# Changing a Minibinder Step by Step against a BON Domain-Containing Protein

The target is a BON domain-containing protein from Candidatus Nitrosacidococcus.

Target sequence: MNFCSTLLIYVLLIQNPTHALTNSQRTTPVIDHRAVEKAVETAIRNDPILDKNIHIQITNYGHTLLLTGEAANELLKERIFNIAKTTPSIEVIYDEIAVIPPITFINRIKDTWLTQKINIKMALQKEIDLSQVRIITARRIVYLFGFLTPQESKLMITLISHTRGVHKIVKILDI

Starting minibinder sequence: EDSEEKAFAIFLIAVFAYILKMLLEKMKKSKSPEDRKEVKEVYKEFKEDFKEEFKKILESKLLSQ

Predicted starting complex, target first:
Amino acid sequence: MNFCSTLLIYVLLIQNPTHALTNSQRTTPVIDHRAVEKAVETAIRNDPILDKNIHIQITNYGHTLLLTGEAANELLKERIFNIAKTTPSIEVIYDEIAVIPPITFINRIKDTWLTQKINIKMALQKEIDLSQVRIITARRIVYLFGFLTPQESKLMITLISHTRGVHKIVKILDI
Amino acid sequence: EDSEEKAFAIFLIAVFAYILKMLLEKMKKSKSPEDRKEVKEVYKEFKEDFKEEFKKILESKLLSQ
Repeated sequence: MNFCSTLLIYVLLIQNPTHALTNSQRTTPVIDHRAVEKAVETAIRNDPILDKNIHIQITNYGHTLLLTGEAANELLKERIFNIAKTTPSIEVIYDEIAVIPPITFINRIKDTWLTQKINIKMALQKEIDLSQVRIITARRIVYLFGFLTPQESKLMITLISHTRGVHKIVKILDI
Repeated sequence: EDSEEKAFAIFLIAVFAYILKMLLEKMKKSKSPEDRKEVKEVYKEFKEDFKEEFKKILESKLLSQ
């Protein structure tokens, strides 16, 4: 059982508004993003070459995929991209996988803590509509994946940049 | 509003408790003084960060009245 799965289960049990706003408020047209994400994850898990030396998150928003995490070399990164490329209904792929060895257990815990701090801060802000954006953290880089107004974007970047542990903020699908 | 802030505070406590449990398990399994020192330093960072974030939630709750 990995830490991300355990935290998600725990959040659901206590009715966490942050989880509901960032993970379950996926109002995309006709595309079941969890089904898409799971299909790609399963294909990666079933690939015998990708069994080790990767740590990957797959995030779907509409017809776009965001690939984050680590792959030990370029061959593994390219193989993951090719699997993702075969996904029906996906038109664009943002490949943000770093070519480095997967991060340690301690650093994965740090990323989990950082993610939850950010989710709480965002959920407390009434000026931000979190239904239109997903927030992903990898190696202290915070990805804003979705569509934000200029005002929402500015507020989110300001709040996230003042969060202890954040190294960089990247906007994906900035329209 | 008030019940929403209580939920966030409870969630923060739960996340910290979960992380503390994982750090304690890592400490028990650590074989070298260097590994144990790293876990202790991470715990201190999380403890201070948790205190800071929890205080912010309480201050928000007071100001929201």

Every structure and every effect on binding described here was computed by a prediction model; none was measured in a laboratory.

Step 1. The starting design is the first parent, and two mutations near the beginning of binder helix 1 are tried on it: D to S at position 2 and E to R at position 5. D2 has no steady contact with the target, and E5 only grazes target L124. The pair is predicted to be advantageous, so it becomes the new parent. R5 still only grazes L124, while neighboring binder residue E4 now packs against it and binder F11 loses target I14. These contacts explain little; removing two negative charges may help, but the mutations cannot be separated.

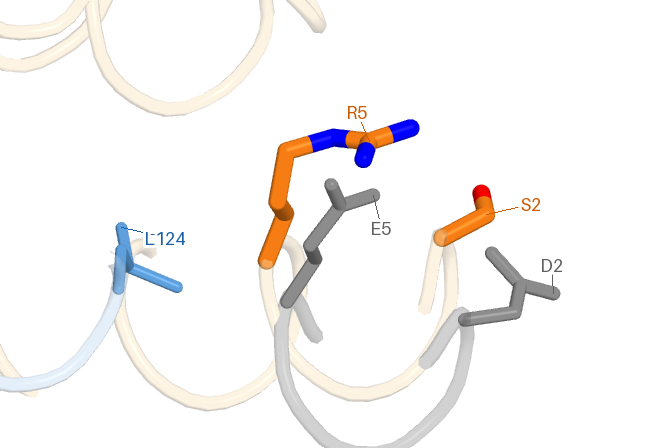
Binder position 5 after E to R, with D to S at position 2 nearby; the old side chain is gray, the new one orange, and target L124 blue. Here and below, any dashes link polar atoms that lie close in one sampled model; the text goes by what most predictions agree on, which may be fewer bonds.

Step 2. The next mutations are F to M at position 16 in helix 1 and F to Q at position 46 in helix 2. In the parent, F16 scarcely meets target W113, whereas F46 packs on it. Predicted affinity is essentially unchanged, and the parent stays. The binder shifts: M16 now packs on target W113, Q116 and I120, Q46 keeps W113, and R5 hydrogen-bonds to the backbone of target A123 and Q125. Binder F8, however, loses target I120 and L124, so gains and losses may roughly cancel.

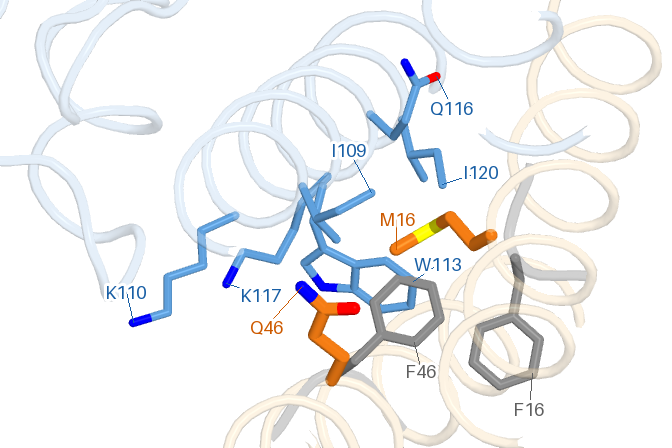
F to M at position 16 and F to Q at position 46, near target W113, Q116 and I120.

Step 3. Here L becomes V at position 12 in helix 1, and L becomes H at position 63 in the loop near the binder's end. L12 packs on target W113 and I120; L63 packs on target L124. The calculation disfavors the pair, and the parent is kept. V12 holds only I120, and H63 finds no steady partner. A smaller side chain at 12 and a more polar one at 63 probably both give up hydrophobic contact, though their shares are unknown.

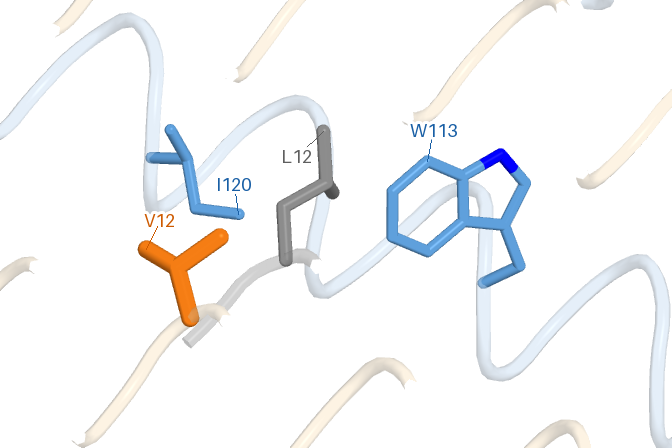
L to V at position 12, beside target W113 and I120.

Step 4. M to L at position 22 in helix 1 is paired with F to Q at position 46. M22 packs on target F105 and I109, and F46 on target W113. The change is tolerated without a clear gain, so the parent remains. L22 keeps I109 but not F105, while Q46 both packs on W113 and hydrogen-bonds to it. Leucine is still hydrophobic, and glutamine's polar group may make up for the lost aromatic ring.

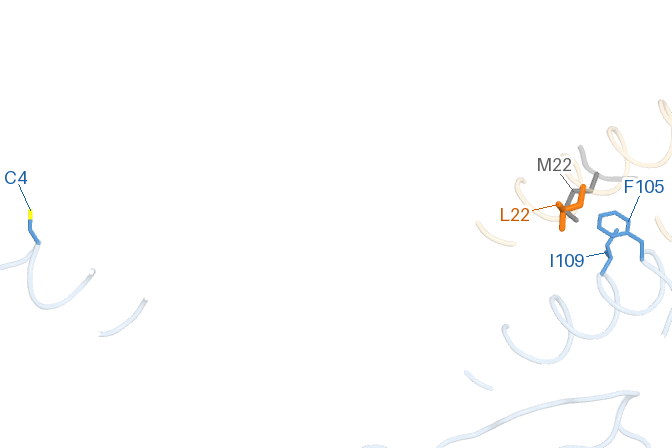
M to L at position 22, near target F105 and I109.

Step 5. Two charged residues change: R to K at position 5 and E to K at position 52 in helix 2. R5 only brushes target L124, but E52 forms a salt bridge with target R164. The modelled interface deteriorates, and the parent is retained. Neither lysine has a steady target contact. At position 52 a positive charge replaces the negative partner of a positive target residue, which is a likely reason, although the mutation at 5 was made alongside it.

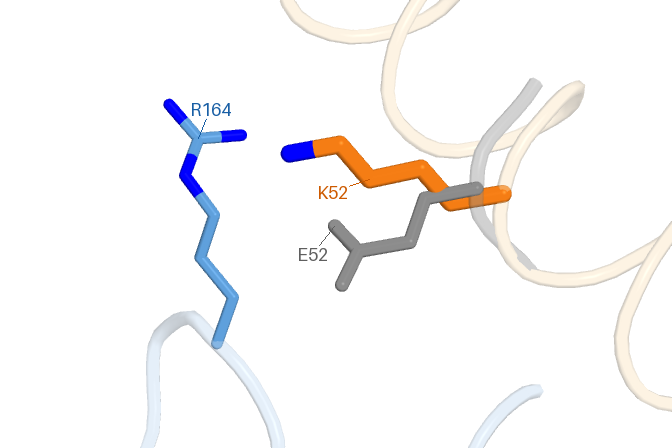
E to K at position 52, facing target R164.

Step 6. Y to G at position 18 in helix 1 comes with S to T at position 30, in the loop between the helices. Y18 packs on target F3 and hydrogen-bonds to its backbone; S30 touches nothing steadily. Predicted affinity hardly moves, so the parent stands. G18 and T30 both lack steady target contacts. The lost tyrosine contacts seem to contribute little in this model, and the remaining contacts do not show why.

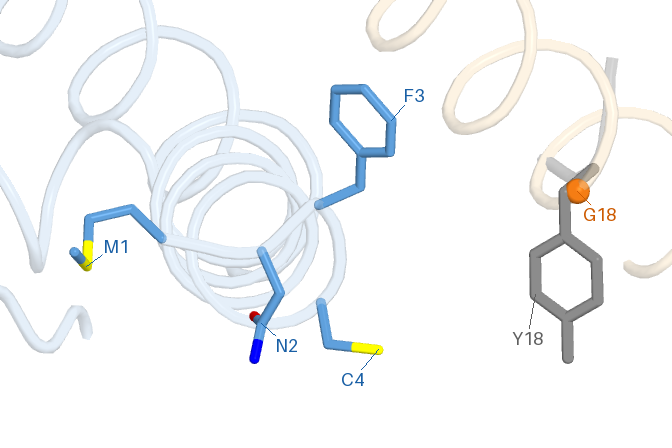
Y to G at position 18, near target F3 and its neighbors.

Step 7. Four mutations arrive together: F to I at position 16, E to R at position 38, F to L at position 50 and L to F at position 63. In the parent, F50 in helix 2 packs on target W113 and L63 on target L124, while F16 and E38 lightly touch target W113 and I106. The set is predicted to be strongly damaging, and the parent is kept. The model settles on no trustworthy placement for this variant, so its new contacts cannot be read and no single mutation can be blamed.

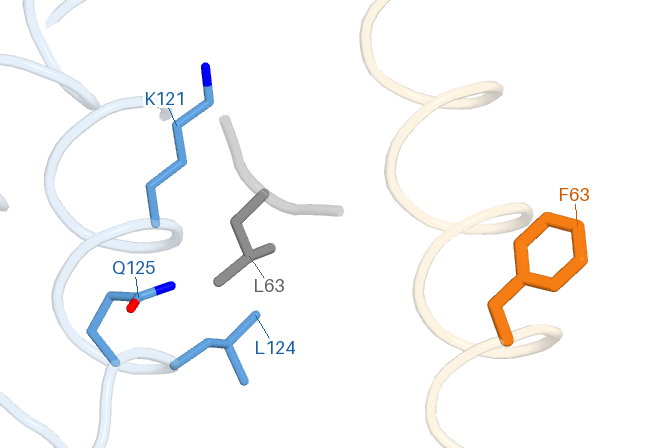
L to F at position 63, laid onto the earlier pose near target K121, L124 and Q125.

Step 8. Position 18 changes again, this time Y to W, together with E to L at position 45 in helix 2. Y18 has its packing and hydrogen bond at target F3; E45 barely reaches target K110. The calculation sees no meaningful difference, and the parent is unchanged. W18 packs on target T112 instead, and L45 has no steady contact. One aromatic residue replaces another, which may be why the swap is tolerated even though its partner on the target changes.

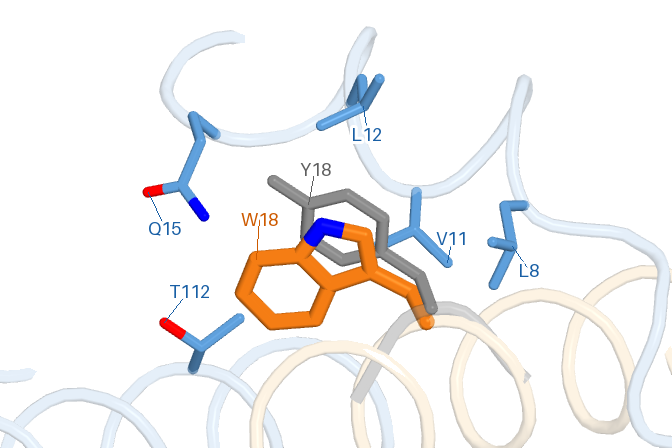
Y to W at position 18, with target T112 among the residues drawn.

Step 9. E to R at position 38 in helix 2 is tried with L to Y at position 63. E38 lightly touches target I106, and L63 packs on target L124. This pair too is tolerated, leaving predicted affinity about level and the parent in place. R38 makes no steady contact, while Y63 keeps L124 and adds target K121. Tyrosine is large and partly hydrophobic, so it can plausibly stand in for leucine here.

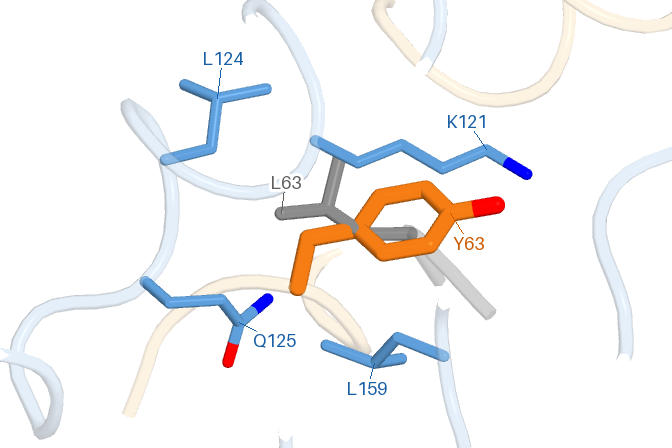
L to Y at position 63, near target K121 and L124.

Step 10. Four helix 1 mutations are combined: F to R at position 8, F to Y at 16, Y to K at 18 and I to A at 19. F8 packs on target I120, A123 and L124; F16 grazes W113; Y18 holds F3; and I19 packs on I109 and W113. Predicted affinity is far lower, and the parent survives. R8 merely grazes L124, Y16 packs on W113, K18 touches nothing steadily, and A19 keeps only W113. Placing a charge at 8 and shrinking the side chain at 19 both plausibly weaken hydrophobic packing.

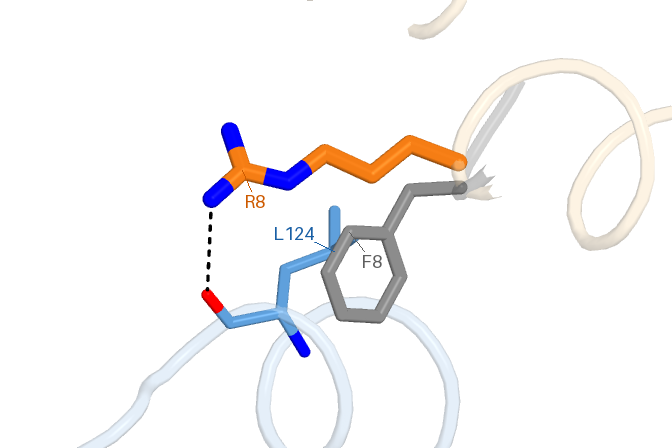
F to R at position 8, near target L124.

Step 11. The pair from step 2, F to M at 16 and F to Q at 46, returns with V to T at position 42 and D to E at position 49, both in helix 2. F16 grazes target W113 and F46 packs on it; V42 packs on I106 and K110; D49 hydrogen-bonds to W113 and forms salt bridges with K117 and R164. The modelled interface improves, and all four mutations enter the new parent. M16 packs on W113, Q116 and I120, Q46 and T42 keep their partners, and E49 keeps its polar contacts while also packing on W113. R5 now hydrogen-bonds to the target backbone. Since the step 2 pair alone changed little, the benefit may depend on T42, E49 or the combination; E49 preserves the charge on a longer side chain.

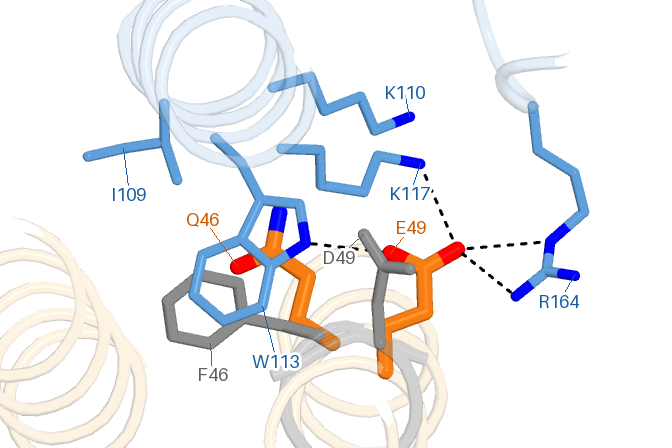
D to E at position 49 and F to Q at position 46, around target W113, K117 and R164.

Step 12. On this parent, Y becomes V at position 18 and T becomes D at position 42. Y18 no longer has a steady target contact, while T42 packs on target I106 and K110. The result is predicted to be severely damaging, and the parent is kept. V18 packs on target V11, and D42 gains a salt bridge with K110 but loses I106. A charge beside hydrophobic I106 may be costly, yet the contacts do not fully explain so large a drop.

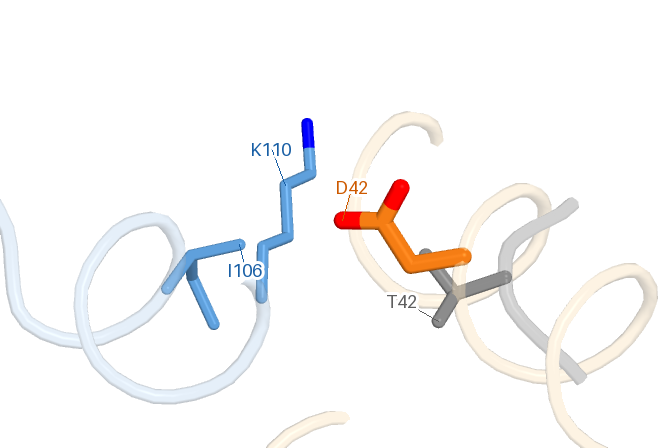
T to D at position 42, between target I106 and K110.

Step 13. I to F at position 19 is joined by Q to G at position 46. I19 packs on target I109, T112 and W113, and Q46 on W113. The calculation strongly disfavors the pair, so the parent remains. F19 keeps all three partners, but G46 hardly meets W113. Glycine has no side chain to fill that space, a probable contributor, though the bulkier residue at 19 could also matter.

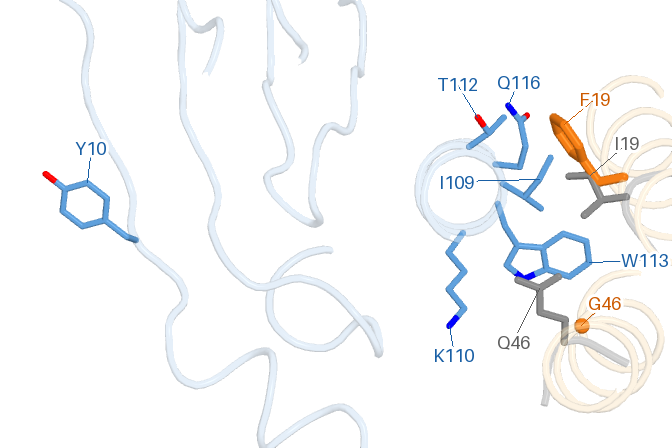
I to F at position 19 and Q to G at position 46, around target I109, T112 and W113.

Step 14. The mutations are R to K at position 5, M to L at 22, V to T at 39 in helix 2, and Q to F at 46. R5 hydrogen-bonds to the backbone of target A123, Q125 and I128; M22 packs on F105; V39 skims I106; and Q46 packs on W113. Together they are tolerated, with no real change, and the parent stays. K5 only grazes A123 and K126, L22 grazes I109, and T39 still skims I106. F46 packs on both K110 and W113, and this larger aromatic surface may offset the hydrogen bonds lost at 5.

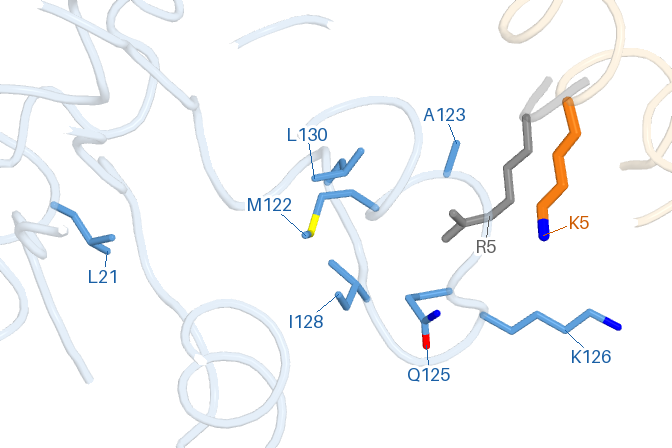
R to K at position 5, near target A123, Q125, K126 and I128.

Step 15. Four more mutations are M to S at position 16, K to R at 26, Q to R at 46 and E to A at 53. M16 packs on target W113, Q116 and I120; K26 on F105; Q46 on W113; and E53, in helix 2, on I120. Predicted affinity is lower, and the parent is retained. R26, R46 and A53 keep those partners, while S16 keeps W113, hydrogen-bonds to Q116 and loses I120. Binder E38 also loses its salt bridge with target K110. Serine's small, polar side chain may be part of the problem, but the four effects are entangled.

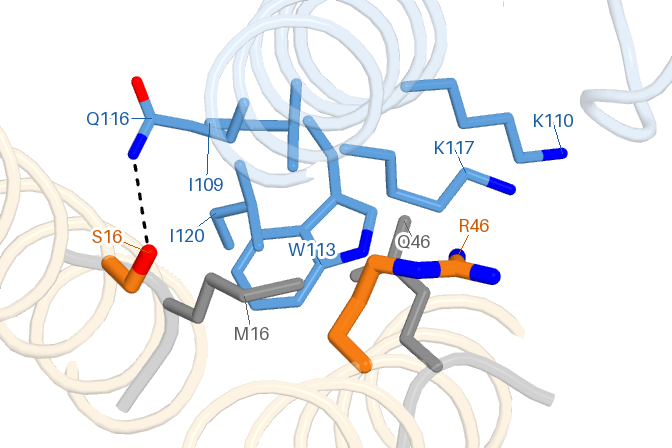
M to S at position 16 and Q to R at position 46, near target W113, Q116 and I120.

Step 16. Y to W at position 18 is tested with I to K at position 19. Y18 has no steady target contact, and I19 packs on target I109, T112 and W113. The modelled interface deteriorates, leaving the parent as it was. W18 packs on target Y10, while K19 touches W113 and Q116 but loses I109 and T112. Since W at 18 was tolerated in step 8, the charged lysine in a largely hydrophobic spot is the likelier cause.

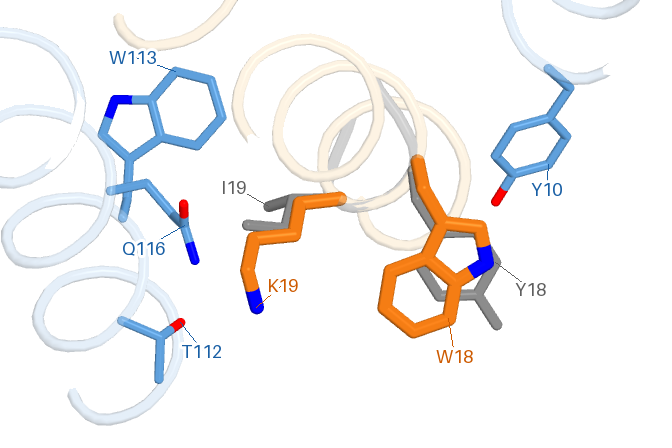
I to K at position 19 and Y to W at position 18, near target Y10, T112, W113 and Q116.

Step 17. F to T at position 8 accompanies I to Y at position 19. F8 packs on target N119, and I19 on I109, T112 and W113. This pair is predicted to be damaging, and the parent holds. T8 packs on A123 instead; Y19 keeps T112 and W113, gains Q116 and loses I109. Threonine offers less hydrophobic surface than phenylalanine, and tyrosine adds a polar group, so either could contribute.

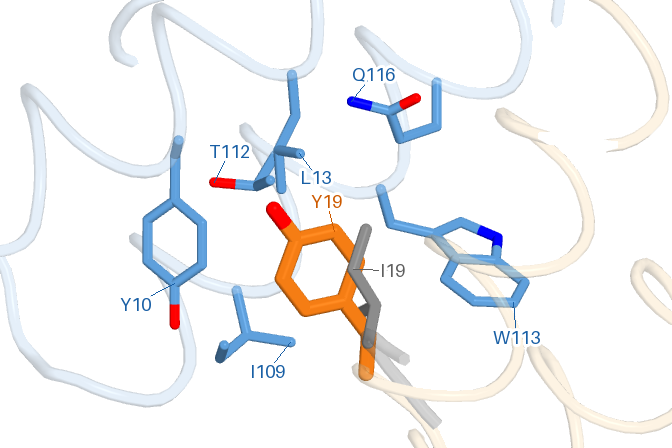
I to Y at position 19, near target I109, T112, W113 and Q116.

Step 18. Two glutamates in helix 2 become hydrophobic: E to L at position 45 and E to I at position 53. E45 has no steady target contact, while E53 packs on target I120. The calculation favors the pair, and it joins the parent. L45 still touches nothing steadily, but I53 packs on both K117 and I120. Isoleucine's hydrophobic side chain suits I120 better than a charged one, and E to L at 45 changed little in step 8, so position 53 is the likelier source, though not a proven one.

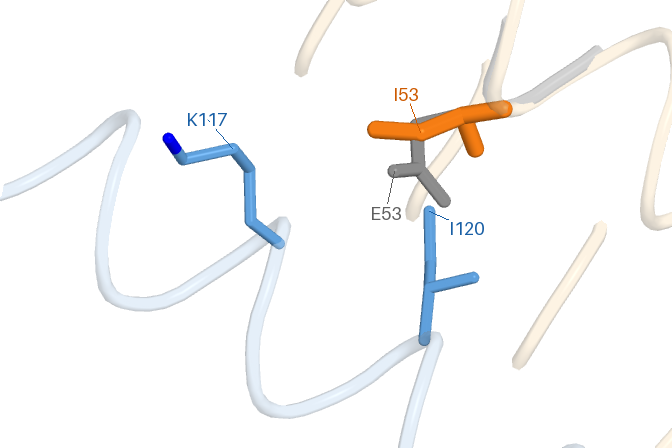
E to I at position 53, against target K117 and I120.

The last parent is the overall best, predicted to bind far better than the starting design. It carries S2, R5, M16, T42, L45, Q46, E49 and I53.

Final minibinder sequence: ESSERKAFAIFLIAVMAYILKMLLEKMKKSKSPEDRKEVKETYKLQKEEFKEIFKKILESKLLSQ

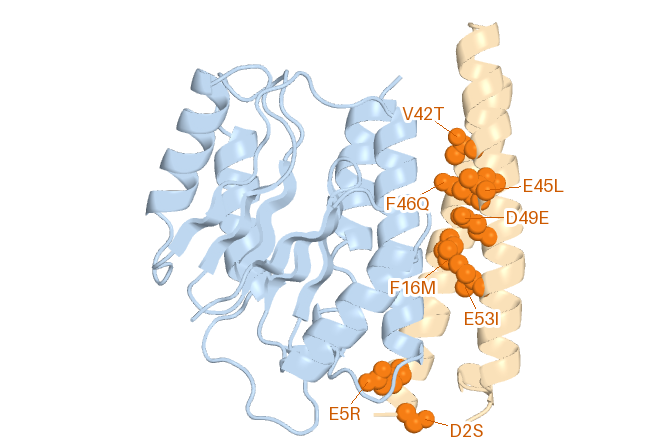
The whole final complex, with the target in pale blue, the binder in pale orange, and the side chains that differ from the start as orange spheres.

What this target wants from a binder, as far as the predictions go, is a hydrophobic face on helix 1 and a mixed face on helix 2, meeting around target W113. On helix 1, the predictions favor keeping F8, L12 and I19. Every set that altered one of them fared worse, including sets placing A, F, K or Y at 19, although each had partner mutations. M16 suits the area around W113 and Q116; S appeared only in a losing set. Position 18 is forgiving, since G and W were both tolerated.

At position 5, a positively charged residue is favored: R reaches the target backbone, and K was tolerated in one set but not in another. On helix 2, position 46 needs a side chain that can pack on W113. Q and F both serve, whereas G and R came with losses. An acidic residue at 49 answers target K117, and E52 is best left negative near R164. T42 fits beside I106 and K110, where D came with a severe loss, and a hydrophobic residue at 53 appears to suit I120.

The main things to avoid are charges in the hydrophobic contacts of helix 1, side chains too small to fill them, and positive charges facing the target's own lysines and arginines. Because mutations were always made in groups, these are leanings rather than rules, and only laboratory work could show whether any of these designs binds.